User: An isoleucine sits amid charged residues on a helix of my target, a SnoaL-like domain-containing protein from Candidatus Marinimicrobia. How does my nanobody meet that surface?

Target: MTPIRMARVETGVRVIIQLIECFNRHDADKMTDLFSENVTLDDFSGSTYTGRDSVVVFFSEIFQKNPEMILETEELVGYGYRCTLRWNIKQDKKSDVSHCKRGLTLFLVRGDQICEINSYAKLRLRD

Starting nanobody: DVQLVESGGGLVQPGGSLRLSCAASESISTRLASAWYRQGPGEQRELVAVIFSGGGTWYADSVKGRFTISRDNAKNMVYLLMSNLRPEDTAVYYCNRGMDTPWGQGTQVTVSS

Computed backbone of the complex, before any changes:
């Protein structure tokens, strides 16, 4: 495998790292360059968004409604065109009892751009 | 903006070890990942290791099992412990936090017999 091919194999992970950075900066406009024109997002509440502009608006609205929200990465794995991100999201920092939403997002990345985003959130069950 | 300064590089023989350090000019947000990149002679800069805000890590296949990224948030430091070094690890190593952080000068690692 040539050095150029090694760099391409790691490209998907690099793109998702950049997406996480934009998420935690709440910078939906910077996300634009990371999405393909026809990107699809299937969010964990069951809504589907198609196209770069629609997906950017989705993130912009989430950030506007959740100004203290952050995503913490538990694991990021990439192989070929697929990346899997295991995450938790903190939305409230007022007390130590703040709740994290945990989940998993599957990505398809082609040509340095994200083409598919499928997010799944873990149900929180209290004993 | 945060400025990152790399140090700890040097000349080592194959099989040797080095620890790279990355100092930050101001407190680094715990929300953002820290990463090490490297650029060998005539090569593109490649991602080597990442430590995420939650403590998870990622390593390129070429260094997995030999390199360890870590951080000390209290000291605003990120480290790369490199073990069992090979000639192909020869590169300038850069610390960075994604797309908006300006590249520093880096630290040269040379692995030669």

Model: That residue is target Ile17, and binder Val50 and Phe52 in CDR2 rest against it. CDR1 lies by target Glu21, Asn24 and Arg25, while CDR3 reaches Gln18, Glu21 and Lys30. Numbering is sequential along each chain, not an antibody scheme. All structures and binding changes here are computed, not measured.

User: Call the best design so far the template. Would M99I likely compromise its hold on the target?

Model: Yes, the predicted hold weakens. Met99 in CDR3 lies against target Gln18 and hydrogen-bonds through its backbone to Glu21. The variant has no reliable placement, so a poor fit of branched isoleucine is only a guess.

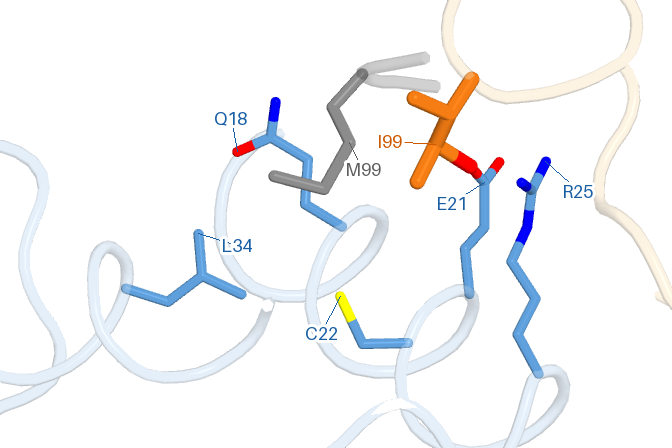
M99I is shown with the old side chain gray, the new one orange, and target residues including Gln18 and Glu21 blue. Each close-up shows one of several predicted models, with close polar atoms joined by dashes; the description keeps to bonds found in a majority of the models.

User: What would you expect from L32K?

Model: Expect weaker binding, likely. Leu32 in CDR1 leans on target Glu21 and Arg25, and with lysine the binding geometry becomes uncertain. A positive charge might suit the glutamate but be unwelcome beside the arginine.

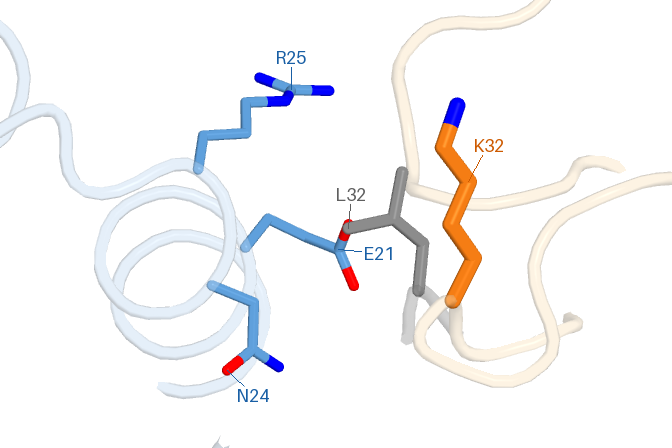
L32K is shown beside target Glu21, Asn24 and Arg25.

User: Does F52A+S53L make this a weaker binder?

Model: Yes, far weaker by prediction. Binder Phe52 nestles among target Ile17, Thr73 and Leu76, while Ser53 only grazes target Leu71 and Glu72. The variant cannot be placed with confidence. Losing the ring is a plausible cause, though the mutations are not separated.

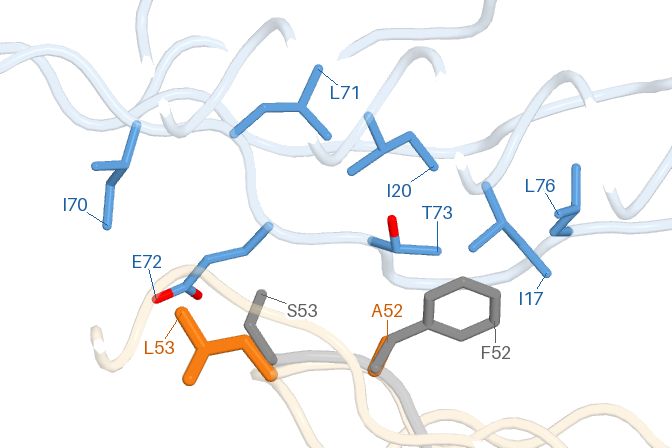
F52A+S53L is laid onto the earlier pose, near target Ile17, Glu72, Thr73 and Leu76.

User: Give me a call on S53A: keep, cut, or indifferent?

Model: Keep; predicted binding improves greatly, and this becomes the template. Where serine skimmed the surface, Ala53 forms a backbone-to-backbone hydrogen bond with Thr73 on a target strand, although binder Trp58 loses target Glu10. Shedding a hydroxyl that prefers water may let CDR2 settle against the strand.

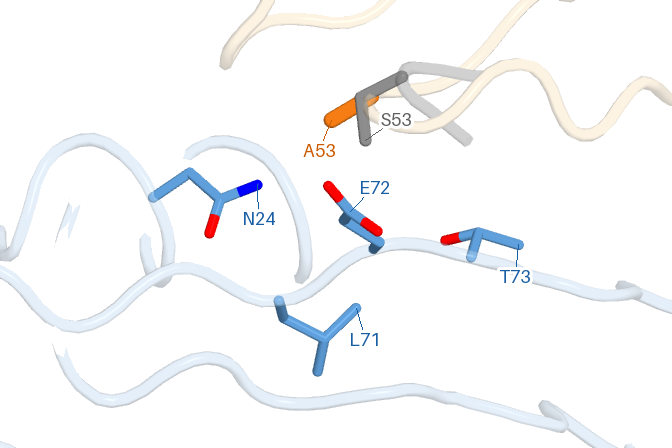
S53A is shown with target Asn24, Leu71, Glu72 and Thr73.

User: Characterise the binding outcome of F52R.

Model: Severely impaired binding is predicted. The template's Phe52 touches target Ile17, Ile20, Thr73 and Leu76, whereas arginine yields no dependable complex. This largely hydrophobic patch probably cannot compensate for burying a charge.

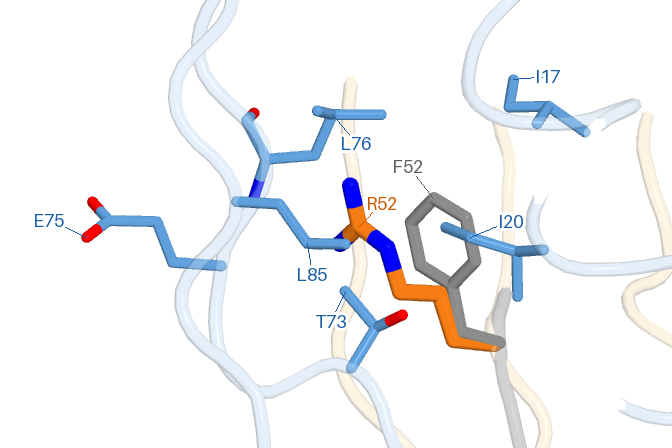
F52R is overlaid on the earlier pose, with target Ile17, Ile20, Thr73 and Leu76.

User: Would F52V+D100H likely compromise the hold?

Model: Yes, likely by a large margin. Valine shortens the reach of binder position 52 into that patch, and histidine removes the charge behind binder Asp100's salt bridge to target Lys30. Either could matter, and the variant's placement is too uncertain to say more.

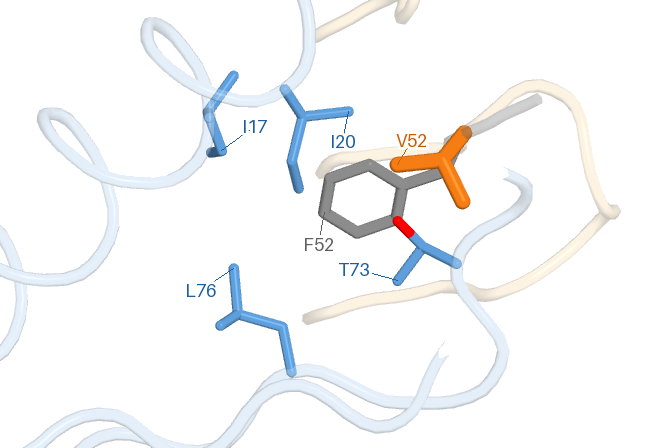
F52V is superimposed on the earlier pose, among target Ile17, Ile20, Thr73 and Leu76.

User: What would you expect if S29D+L32I were applied?

Model: Expect stronger binding, probably, so both mutations join the template. Binder Leu32 rests only on target Arg25 in the previous template, while Ile32 also reaches Glu21, perhaps fitting their aliphatic stems better. Binder position 29 has no stable contact before or after, but aspartate's contribution cannot be excluded.

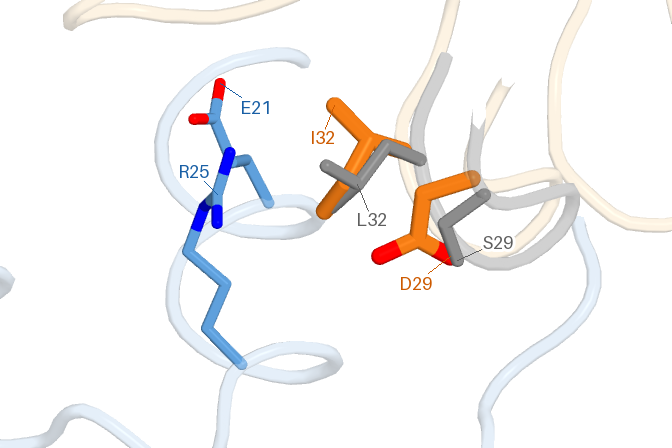
S29D+L32I is shown with target Glu21 and Arg25.

User: Does A33P+A53L weaken the binder?

Model: No, it is predicted to strengthen it, and both mutations carry forward. In CDR1, Ala33 only brushes target Ile17, but Pro33 fits against Ile17, Ile20 and Glu21. Binder Leu53 retains the contact with target Glu72 and the backbone bond to Thr73, and adds Ile70. Binder Gly56 also gains a backbone bond to target Thr73, and framework Tyr37 meets target Arg14. Fuller nonpolar packing may explain the pair's gain.

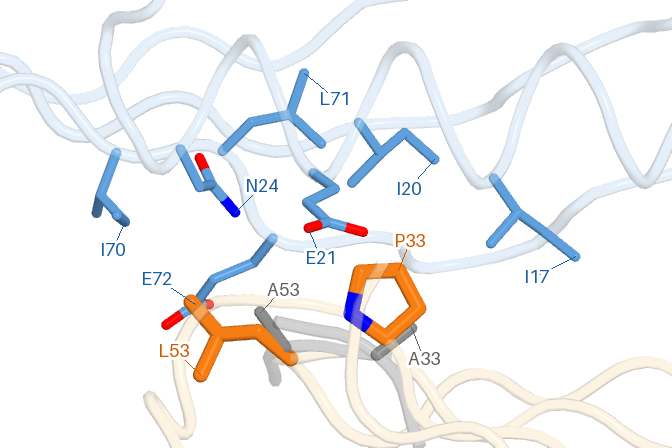
A33P+A53L is shown with target Ile17, Ile20, Glu21, Ile70 and Glu72.

User: Keep, cut, or indifferent on L53S+D100E?

Model: Cut; modelled binding worsens. Binder Ser53 gives up the packing against target Ile70 and Glu72, and neither it nor binder Gly56 bonds to Thr73. Binder Glu100 preserves the salt bridge to target Lys30 and lies against it, while binder Met99 loses that lysine. The loosened strand contact seems the likelier cause.

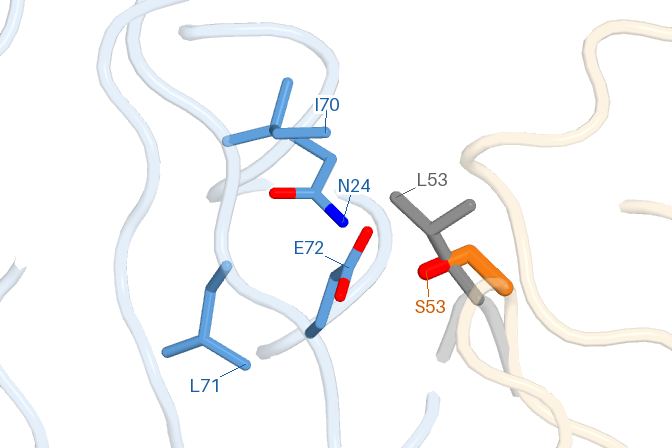
L53S is shown beside target Asn24, Ile70, Leu71 and Glu72.

User: Characterise the outcome of I32L+G54L.

Model: Greatly impaired binding, as computed. Binder Leu32 still touches target Glu21 and Arg25, and Leu54 presses on target Glu72, which glycine hardly reached. However, binder Pro33 and Phe52 lose target Ile20, and binder Leu53 loses Ile70. Added bulk in CDR2 may displace its neighbours, though the change at 32 could contribute.

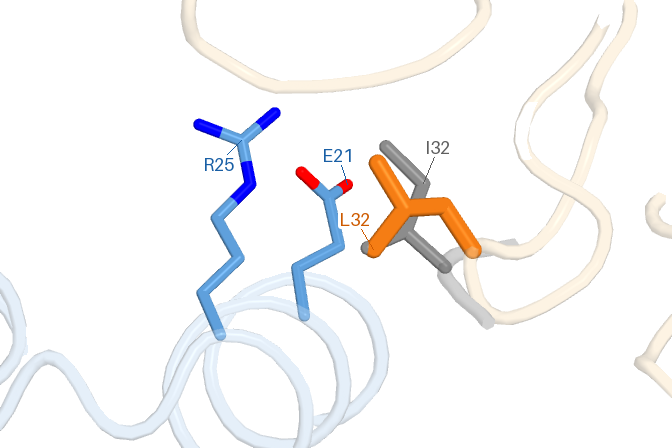
I32L is shown against target Glu21 and Arg25.

User: Would D29N+G98P likely loosen the binder's hold?

Model: Yes, a much looser hold is expected. Binder Asn29 loses aspartate's faint contact with target Arg25. In CDR3, Gly98 only skims target Glu21, whereas Pro98 sits against Ile17 and Glu21. Yet the nanobody shifts, parting its Tyr37, Leu47 and Met99 from target Arg14, Val13 and Lys30, respectively. Local packing apparently comes at the expense of the wider fit.

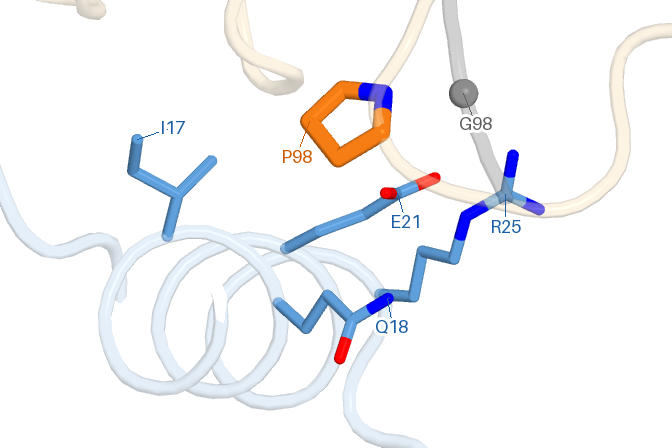
G98P is shown with target Ile17, Gln18, Glu21 and Arg25.

User: What should I expect from G55N?

Model: Expect roughly unchanged binding, so the template keeps Gly55. Glycine and asparagine alike make only glancing contact with target Thr73, suggesting that the added amide finds little to engage at this CDR2 position.

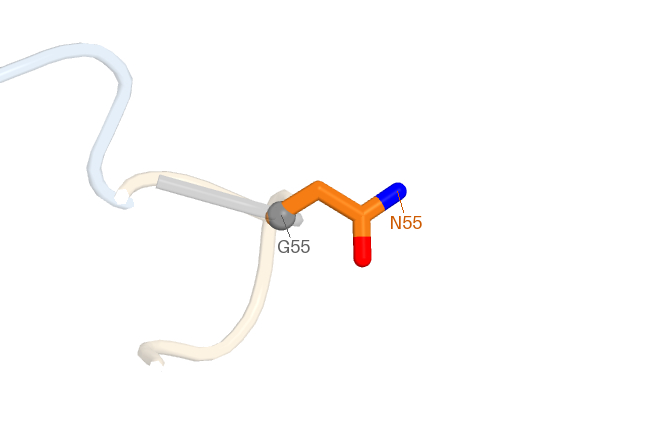
G55N is shown with no target residue near enough to draw.

User: Does L53W+M99E make it a weaker binder?

Model: Yes, much weaker in the prediction, with no trustworthy bound arrangement. The template's Leu53 fits against target Ile70 and Glu72, and its Met99 spans target Gln18, Glu21 and Lys30. Tryptophan may be too bulky, or the new glutamate may be repelled by Glu21.

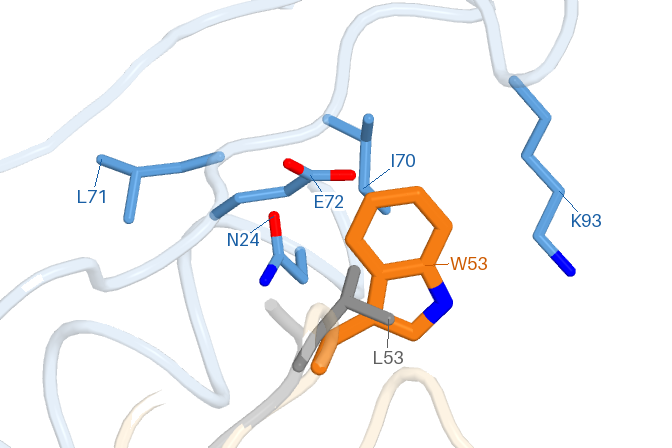
L53W is shown near target Asn24, Ile70, Glu72 and Lys93.

User: Your call on R31T: keep, cut, or indifferent?

Model: Indifferent; predicted binding is flat, and Arg31 stays in CDR1. Threonine keeps the backbone hydrogen bond to target Asn24 and the packing against Asn24 and Ile70. Arginine's side-chain bond to the Asn24 backbone disappears, as does binder Leu53's contact with Ile70, apparently at little net cost.

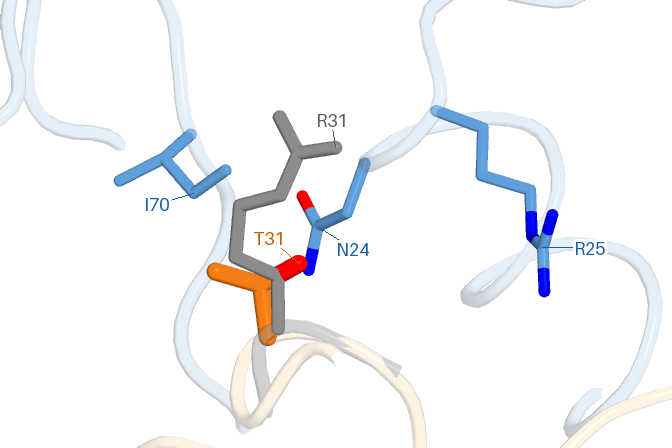
R31T is shown with target Asn24, Arg25 and Ile70.

User: How would you characterise L53S+M99L?

Model: Strongly impaired binding is predicted. Binder Ser53 finds a hydrogen bond to the backbone of target Leu71, but leucine's packing goes, along with the Thr73 bonds from binder positions 53 and 56. Binder Leu99 holds target Gln18 and Glu21 but misses Lys30, and binder Leu47 leaves target Val13. The new bond seems a poor trade, though neither mutation is isolated.

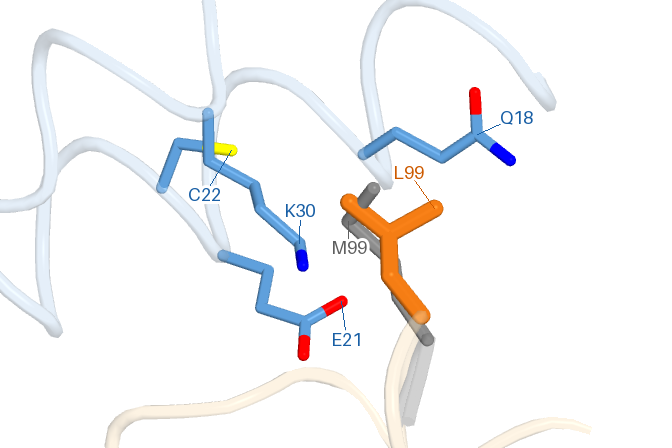
M99L is shown beside target Gln18, Glu21, Cys22 and Lys30.

User: Is P33R likely to compromise the hold?

Model: Yes, probably severely. Binder Arg33 still touches target Ile17 and gains a salt bridge to Glu21, but lacks proline's packing against Ile20 and Glu21. Binder Arg31 also loses its hydrogen bonds and packing with target Asn24. The long side chain may disturb CDR1 more than a charge pair can repay.

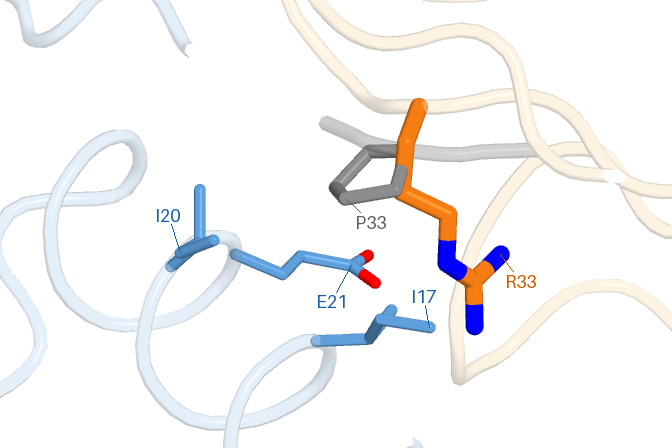
P33R is shown with target Ile17, Ile20 and Glu21.

User: What would you expect with P33K+F52Y?

Model: Expect far weaker binding. The template's Pro33 and Phe52 both cover target Ile17 and Ile20, and the variant has no convincing placement. Bringing a charge and a hydroxyl onto that nonpolar surface is plausibly costly, but their shares are unknown.

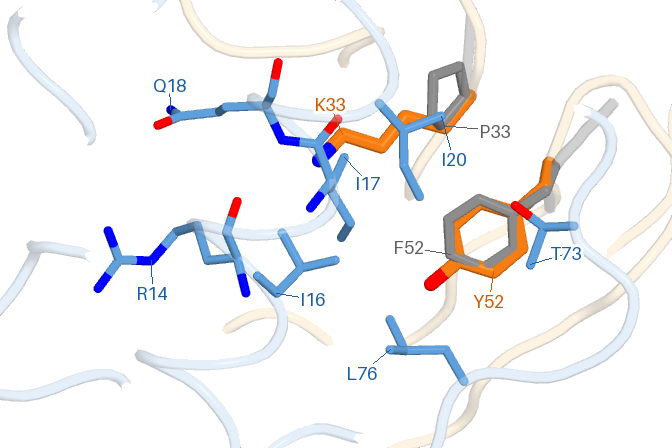
P33K+F52Y is laid onto the earlier pose, near target Ile17, Ile20, Thr73 and Leu76.

User: Which design comes out best overall?

Model: The one carrying S29D+L32I+A33P+S53L, which has a confidently modelled interface and is predicted to bind far better than the start.

Its sequence: DVQLVESGGGLVQPGGSLRLSCAASESIDTRIPSAWYRQGPGEQRELVAVIFLGGGTWYADSVKGRFTISRDNAKNMVYLLMSNLRPEDTAVYYCNRGMDTPWGQGTQVTVSS

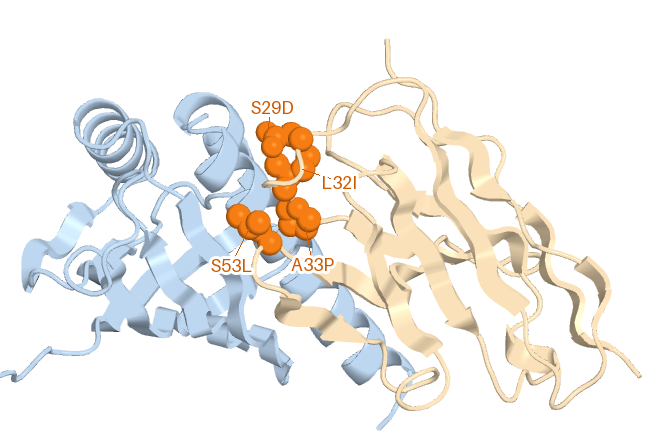
The whole final complex is shown with the target pale blue, the binder pale orange, and side chains that differ from the start as orange spheres.

User: What does this target want from a binder?

Model: The predictions favor nonpolar cover over target Ile17, Ile20 and Leu76, supplied by binder Phe52 with compact Pro33 alongside. They also favor backbone pairing with target Thr73, seen with alanine or leucine at binder position 53 and lacking with serine.

Around that core, the favored binder sets Ile32 against target Glu21 and Arg25, flexible Met99 across target Gln18, Glu21 and Lys30, and an acidic residue at 100 by that lysine. Binder position 31 tolerates threonine, and 55 tolerates asparagine.

The predictions argue against positive charge at binder positions 32, 33 and 52, even where a salt bridge forms, and against isoleucine at 99. Paired mutations suggest, less directly, avoiding smaller residues at 52, tryptophan at 53, bulk at 54 and proline at 98. A new contact is worth weighing against whatever it dislodges elsewhere.